# Minibinder variants against anaerobic ribonucleoside-triphosphate reductase activating protein

The target was the anaerobic ribonucleoside-triphosphate reductase activating protein from Pseudomonadota.

Target sequence: MQKLRYLHEEVVWIEVPGEVSLAYQFTGCPLRCKGCHSADTWKLGTGKQLSPDYFRQRLVQYQNLITCVLFMGGEWQSEQLLPYLRLAQEANLKTCLYTGLEKEEVPTELLPYLDYLKVGPWIAELGGLDNPNTNQRFIDQRTGAVLNHLFY

Starting binder sequence: MPWREAERDYRVGDSLLRVRGSFRVEDGILIARVTRLQYFDPSGRLVEVPYRLPDVIESVRKFFKAIKRYVKENAEEFGVKPEDLQVQDYRANL

Co-folded model of the target and the binder:
Amino acid sequence: MQKLRYLHEEVVWIEVPGEVSLAYQFTGCPLRCKGCHSADTWKLGTGKQLSPDYFRQRLVQYQNLITCVLFMGGEWQSEQLLPYLRLAQEANLKTCLYTGLEKEEVPTELLPYLDYLKVGPWIAELGGLDNPNTNQRFIDQRTGAVLNHLFY
Amino acid sequence: MPWREAERDYRVGDSLLRVRGSFRVEDGILIARVTRLQYFDPSGRLVEVPYRLPDVIESVRKFFKAIKRYVKENAEEFGVKPEDLQVQDYRANL
Repeated sequence: MQKLRYLHEEVVWIEVPGEVSLAYQFTGCPLRCKGCHSADTWKLGTGKQLSPDYFRQRLVQYQNLITCVLFMGGEWQSEQLLPYLRLAQEANLKTCLYTGLEKEEVPTELLPYLDYLKVGPWIAELGGLDNPNTNQRFIDQRTGAVLNHLFY
Repeated sequence: MPWREAERDYRVGDSLLRVRGSFRVEDGILIARVTRLQYFDPSGRLVEVPYRLPDVIESVRKFFKAIKRYVKENAEEFGVKPEDLQVQDYRANL
């Protein structure tokens, strides 16, 4: 069984409004959205393997910088993703998932561990979160508020 | 296109946050990153950046928005249509 693998580990400032996030861009996404800017992530077996010990070490190393952990994908391996959401919460960090799924398709076991959730497949004609016409939604999971306006 | 440099100062209460970054446009995509943050307390002393302070985070977001506005206002120089410009963020090496 393949473990979670990521192409990029980066600190990002705009993807989660109000947060400084350690972001993991996971590989193996089954959606394969047309025109997706993350198309290099579709290939299974690419990237580096994520492990709990490594992840804990990185959270300690970034403890004075980050406020949030952002997982871009990984929900197709939700049983393997869940421990990392728990580790982030144990470190007193917010959590965010970026997924191409519709909200109703997100594995329900993940929802209690998410402070923020971005849903909706990439549809090139509708653009991203900085486009008011996008199909995508960025959601504060604690309030249910749609926060797309913070990307304009 | 080569990387361009940008720097702005932001007031954070009685303190000052200096944000330095770089940006370029590649294939209609604006790529921008923070390359350095410096934080000066009210006495003007350089101290550790309080990264978790909301006004610090918002100042960095304003910095990225200012770069995006500059590129949109000068879109011909960057070979883009302003309505088509997309923004990506890469981690600063701090």

All structures were computed, and every effect came from comparing predicted interfaces rather than from measurement.

## K65R

K65R, in the binder's first helix, lowered predicted affinity and was not kept. The lysine had only grazed target L150 and Y152, yet with arginine the binder could not be placed reliably. Both side chains are positively charged, and those faint contacts did not explain the loss.

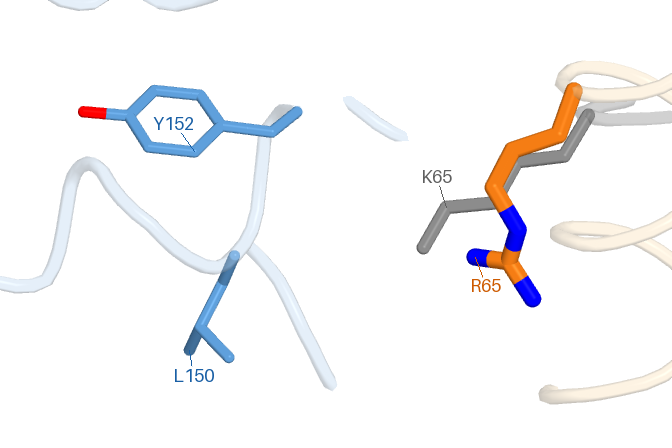
K65R beside target L150 and Y152, with the old side chain gray, the new one orange and target residues blue. These views use one predicted model apiece and draw its polar contacts as dashes; the discussion ignores those that don't recur across predictions.

## V60W

The helix mutation V60W gave a far poorer predicted binder. Valine had rested against target W13, whereas the variant had no dependable docking arrangement. A second bulky indole probably could not fit where a small branched side chain had met the target's tryptophan.

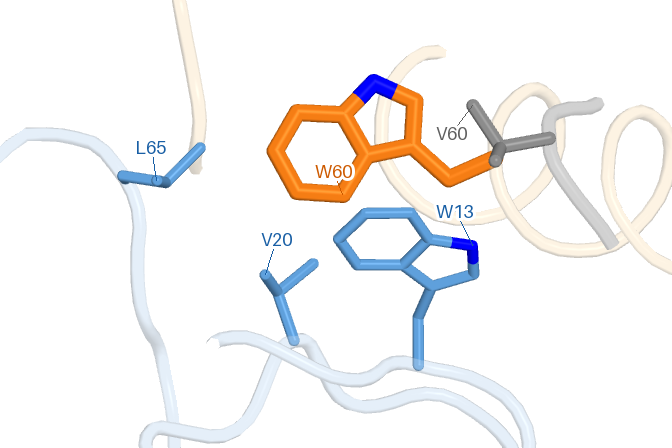
V60W with target W13, V20 and L65.

## K65Y

With K65Y, predicted affinity rose, and this variant became the parent sequence. Where lysine had made glancing contacts, tyrosine packed against target I14 and F151 and hydrogen-bonded to the F151 backbone. Its ring plausibly covered this nonpolar patch while still offering a polar group. Elsewhere, binder R52 gained contact with target N64, while binder L37 left target W13 and binder Q86 lost its hydrogen bond to target H37.

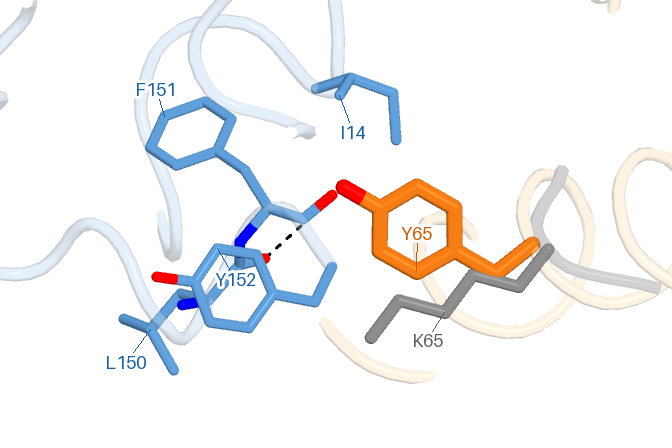
K65Y with target I14, L150, F151 and Y152.

## I57Q

I57Q came out far behind the new parent sequence in the prediction. This helix isoleucine had lain against target G18, E19 and V20, and glutamine left the binding mode uncertain. An amide was probably hard to bury against the valine and the neighbouring stretch of loop.

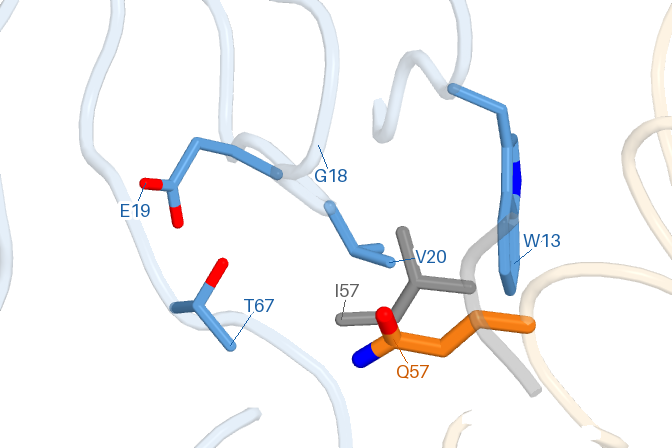
I57Q with target W13, G18, E19, V20 and T67.

## R91Y

Predicted affinity was essentially unchanged by R91Y, in the binder's fourth strand, so arginine stayed. Its salt bridge to target E10 disappeared in the variant, tyrosine found no lasting partner, and the binder shifted. The salt bridge therefore seemed to contribute little.

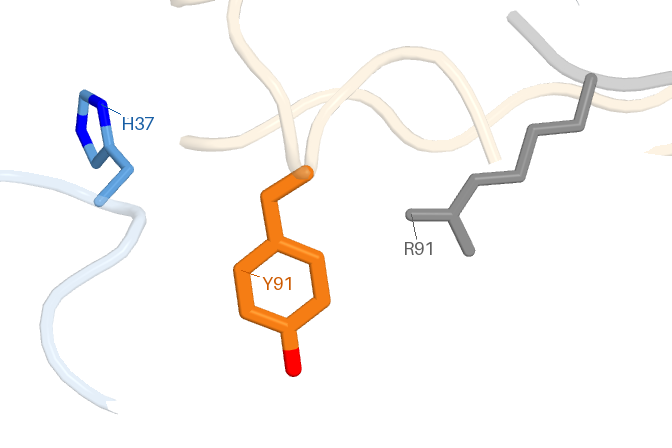
R91Y near target H37, with the old binder laid onto the new pose.

## I57K

The I57K variant was predicted to bind much more weakly. As with glutamine, the packing against target G18, E19 and V20 gave way to an unreliable model. Lysine might have been expected to pair with E19, but both results suggested that this position needed nonpolar packing more than a complementary charge.

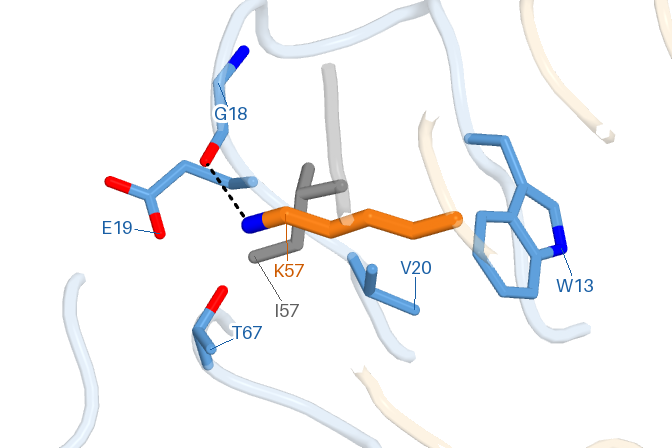
I57K with target W13, G18, E19, V20 and T67.

## Y51Q

Y51Q, in a binder loop, made a poorer predicted binder. Tyrosine had leaned on target L65, whereas glutamine lay against target N64. Binder L37 and Q86 picked up contacts with target W13 and W122, respectively, but these apparently did not offset the loss of ring-to-leucine packing and of other contacts nearby.

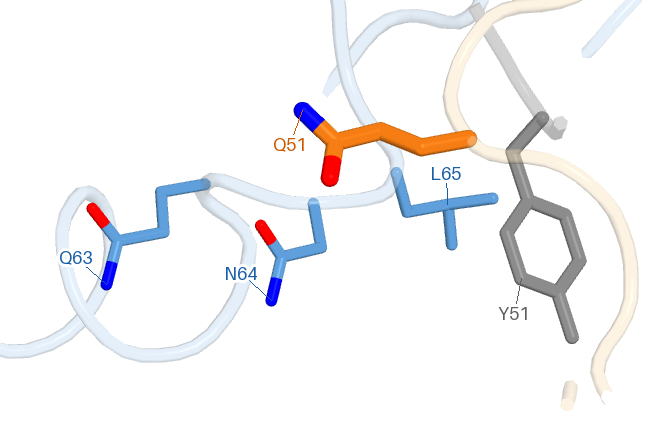
Y51Q with target Q63, N64 and L65.

## Y51G

Predicted affinity fell sharply with Y51G. Glycine only brushed target V20, N64 and L65, and the binder moved on the target. The larger penalty than for glutamine could have reflected both the complete removal of the side chain covering L65 and a more flexible binder loop.

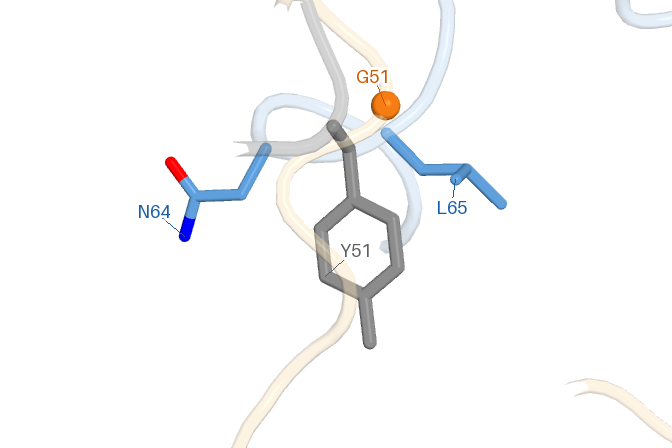
Y51G with target N64 and L65.

## L94I

L94I, at the binder's C-terminus, came out level in the prediction and was not carried forward. Isoleucine settled against target W13 and L65, which leucine had scarcely reached. Closer packing at a chain end, which is often mobile, brought no evident benefit.

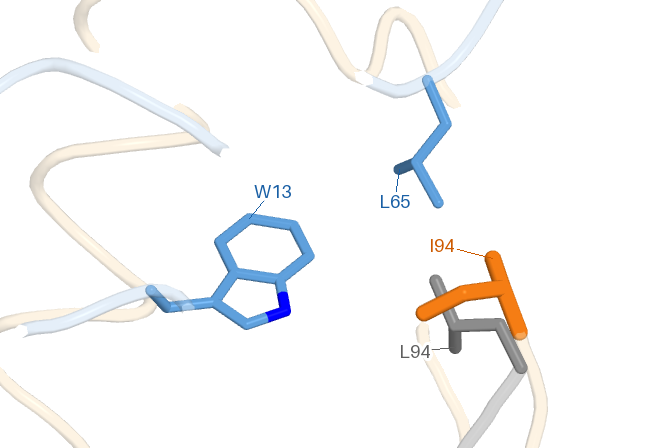
L94I with target W13 and L65.

## L85V

The loop mutation L85V produced a better predicted binder and joined K65Y in the parent sequence. Leucine had made no consistent target contact, and valine only skimmed target D130. The gains lay elsewhere: binder L37 returned to target W13, and binder D89 packed against target I14 and hydrogen-bonded to its backbone. The smaller residue may have acted indirectly, by helping the adjoining fourth strand to seat.

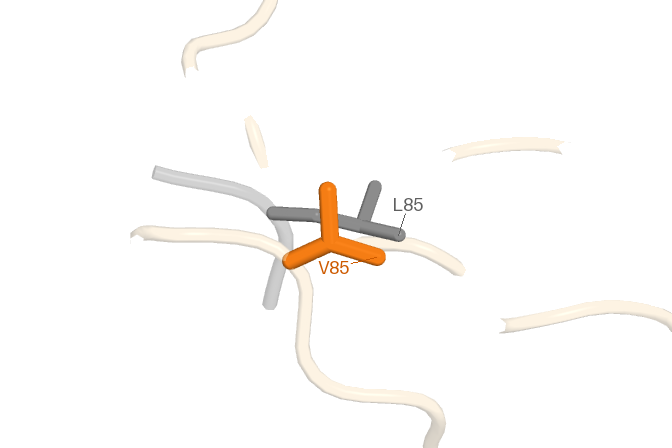
L85V, with no target residue close enough to be drawn.

## V87I

V87I left predicted affinity about where it was, and valine was retained. The extra carbon let this fourth-strand residue pack against target I14 instead of just reaching it. Several binder residues already surrounded I14, so further coverage perhaps had little to add.

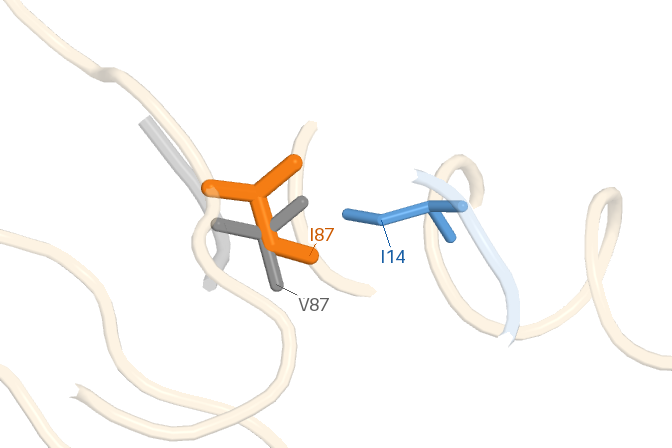
V87I with target I14.

## Y65Q

Y65Q fell far behind the parent sequence in the prediction. Glutamine lost both the packing and the backbone hydrogen bond to target F151, making only marginal contact with target L150 and Y152. Binder R61 also stopped packing against target I14. Taken with the lysine and arginine results, this suggested that a flexible polar side chain could not replace the aromatic ring.

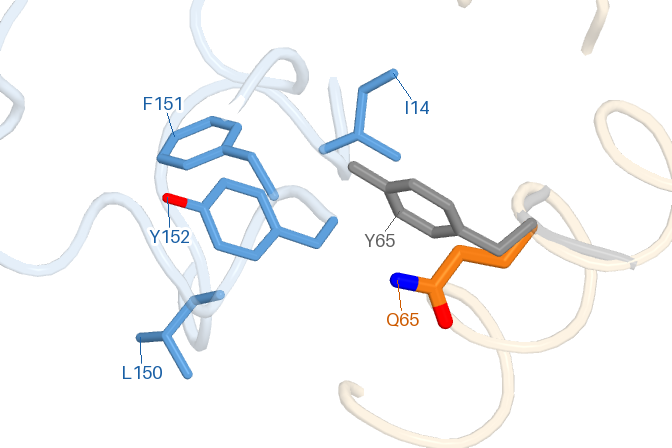
Y65Q with target I14, L150, F151 and Y152.

## R61L

With R61L, the design was predicted to bind far more weakly. From the helix, arginine had hydrogen-bonded to the backbones of target I14 and L150 while lying against target I14 and P17. Leucine yielded no trustworthy complex, probably because it offered nonpolar surface without the reach or hydrogen-bond donors to bridge the two target segments.

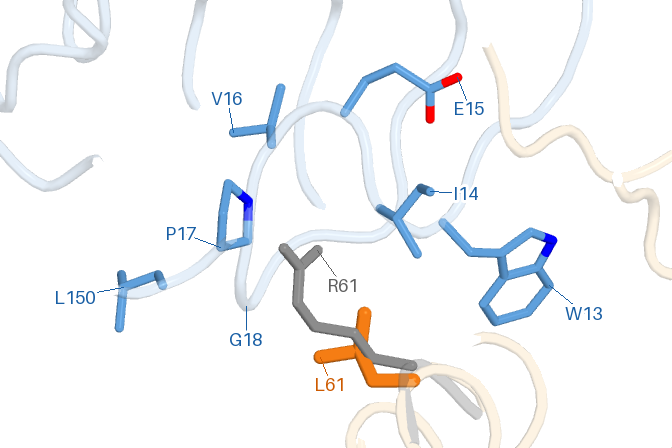
R61L with target W13 through G18 and L150.

## R61G

R61G caused a large fall in predicted affinity. Glycine kept only a trace of contact with target I14, and the binder repositioned, with its D89 losing contacts to target V12 and W13. New contacts elsewhere did not compensate, which supported the inference that arginine anchored the helix.

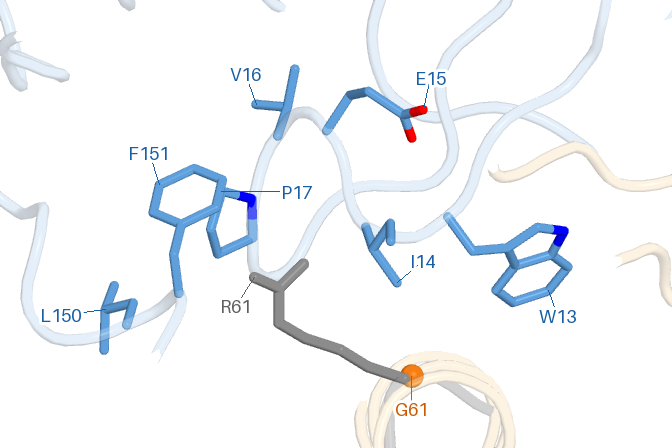
R61G with target W13 through P17, L150 and F151.

## Y90N

The prediction hardly distinguished Y90N from the parent sequence, which kept its tyrosine. That fourth-strand ring had contacted target E10, V12, E15 and M72, whereas asparagine just reached E10. The contacts did not explain why so much packing was dispensable.

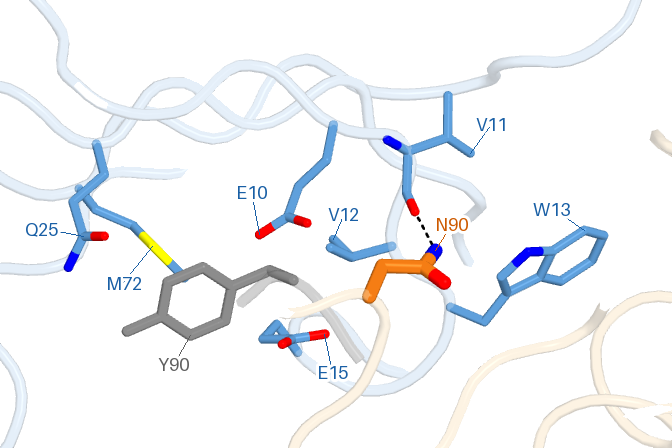
Y90N with target E10 through W13, E15, Q25 and M72.

## V60F

V60F made a much poorer predicted binder. The valine's fit against target W13 was replaced by a complex too uncertain to interpret. Phenylalanine and tryptophan are both hydrophobic, so their shared outcome pointed to a limit on size at this helix position.

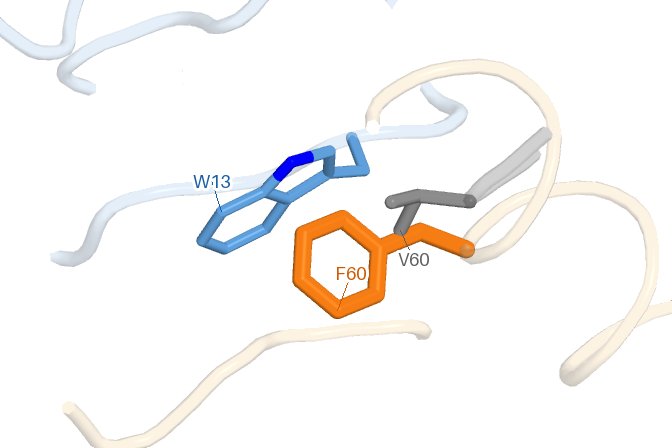
V60F with target W13.

## R91T

The R91T variant was predicted to bind much more tightly and became the parent sequence. By this stage, arginine had no persistent target contact. Threonine packed against target V11, hydrogen-bonded to its backbone and to target W13, and made a further main-chain hydrogen bond with V11. Binder V34 also reached target W13, although binder D89 lost its bond to the target I14 backbone.

Threonine's β-branched shape favors extended structure and probably helped the fourth strand pair with the target's strand. Its hydroxyl also sits close to the main chain, unlike that of the tyrosine tried in an earlier parent sequence.

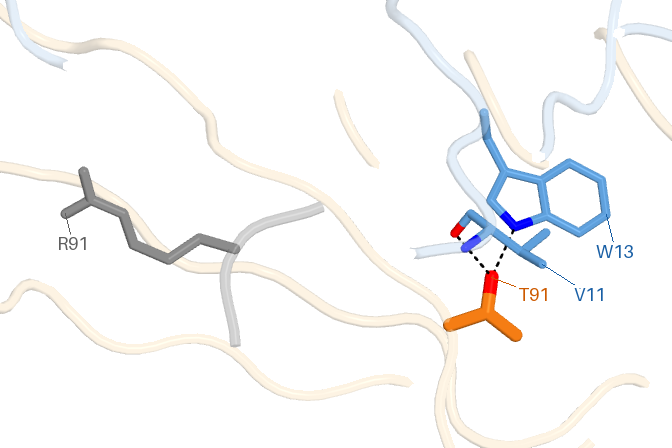
R91T with target V11 and W13, with the old binder laid onto the new pose.

## K65Y, L85V and R91T together

The best design carried K65Y, L85V and R91T. It came out far ahead of the starting sequence in the prediction, with a confidently modelled interface.

Final binder sequence: MPWREAERDYRVGDSLLRVRGSFRVEDGILIARVTRLQYFDPSGRLVEVPYRLPDVIESVRKFFYAIKRYVKENAEEFGVKPEDVQVQDYTANL

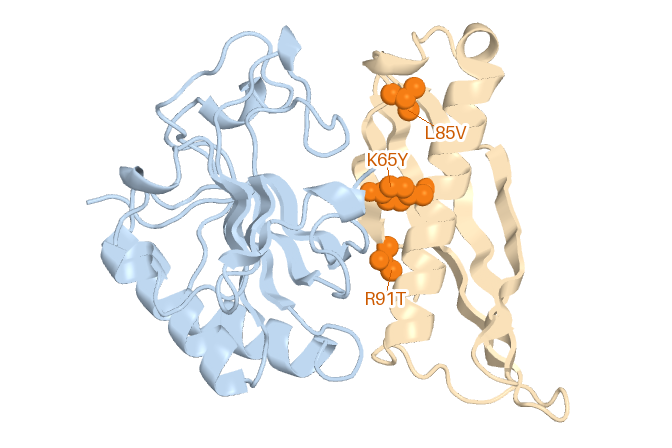
The whole final complex, with the target pale blue, the binder pale orange and the side chains changed by K65Y, L85V and R91T as orange spheres.

The predictions favored a binder that enclosed target W13 and I14 between its helix and strands. On the binder helix, they preferred nonpolar I57, compact V60, R61 bridging the backbones of target I14 and L150, and aromatic Y65 against target F151. Binder F64 also covered target W13 and I14, and binder K68 formed a salt bridge with target D130, though neither was varied.

Outside the helix, the predictions favored tyrosine at binder position 51 against target L65, valine over leucine at 85, and threonine at 91 pairing with target V11. Added packing at binder positions 87 and 94 made little difference, as did reduced packing at 90. The binder changes to avoid, by these predictions, were polar or charged residues at 57, large rings at 60, loss of arginine at 61, and removal of the ring at 51 or 65.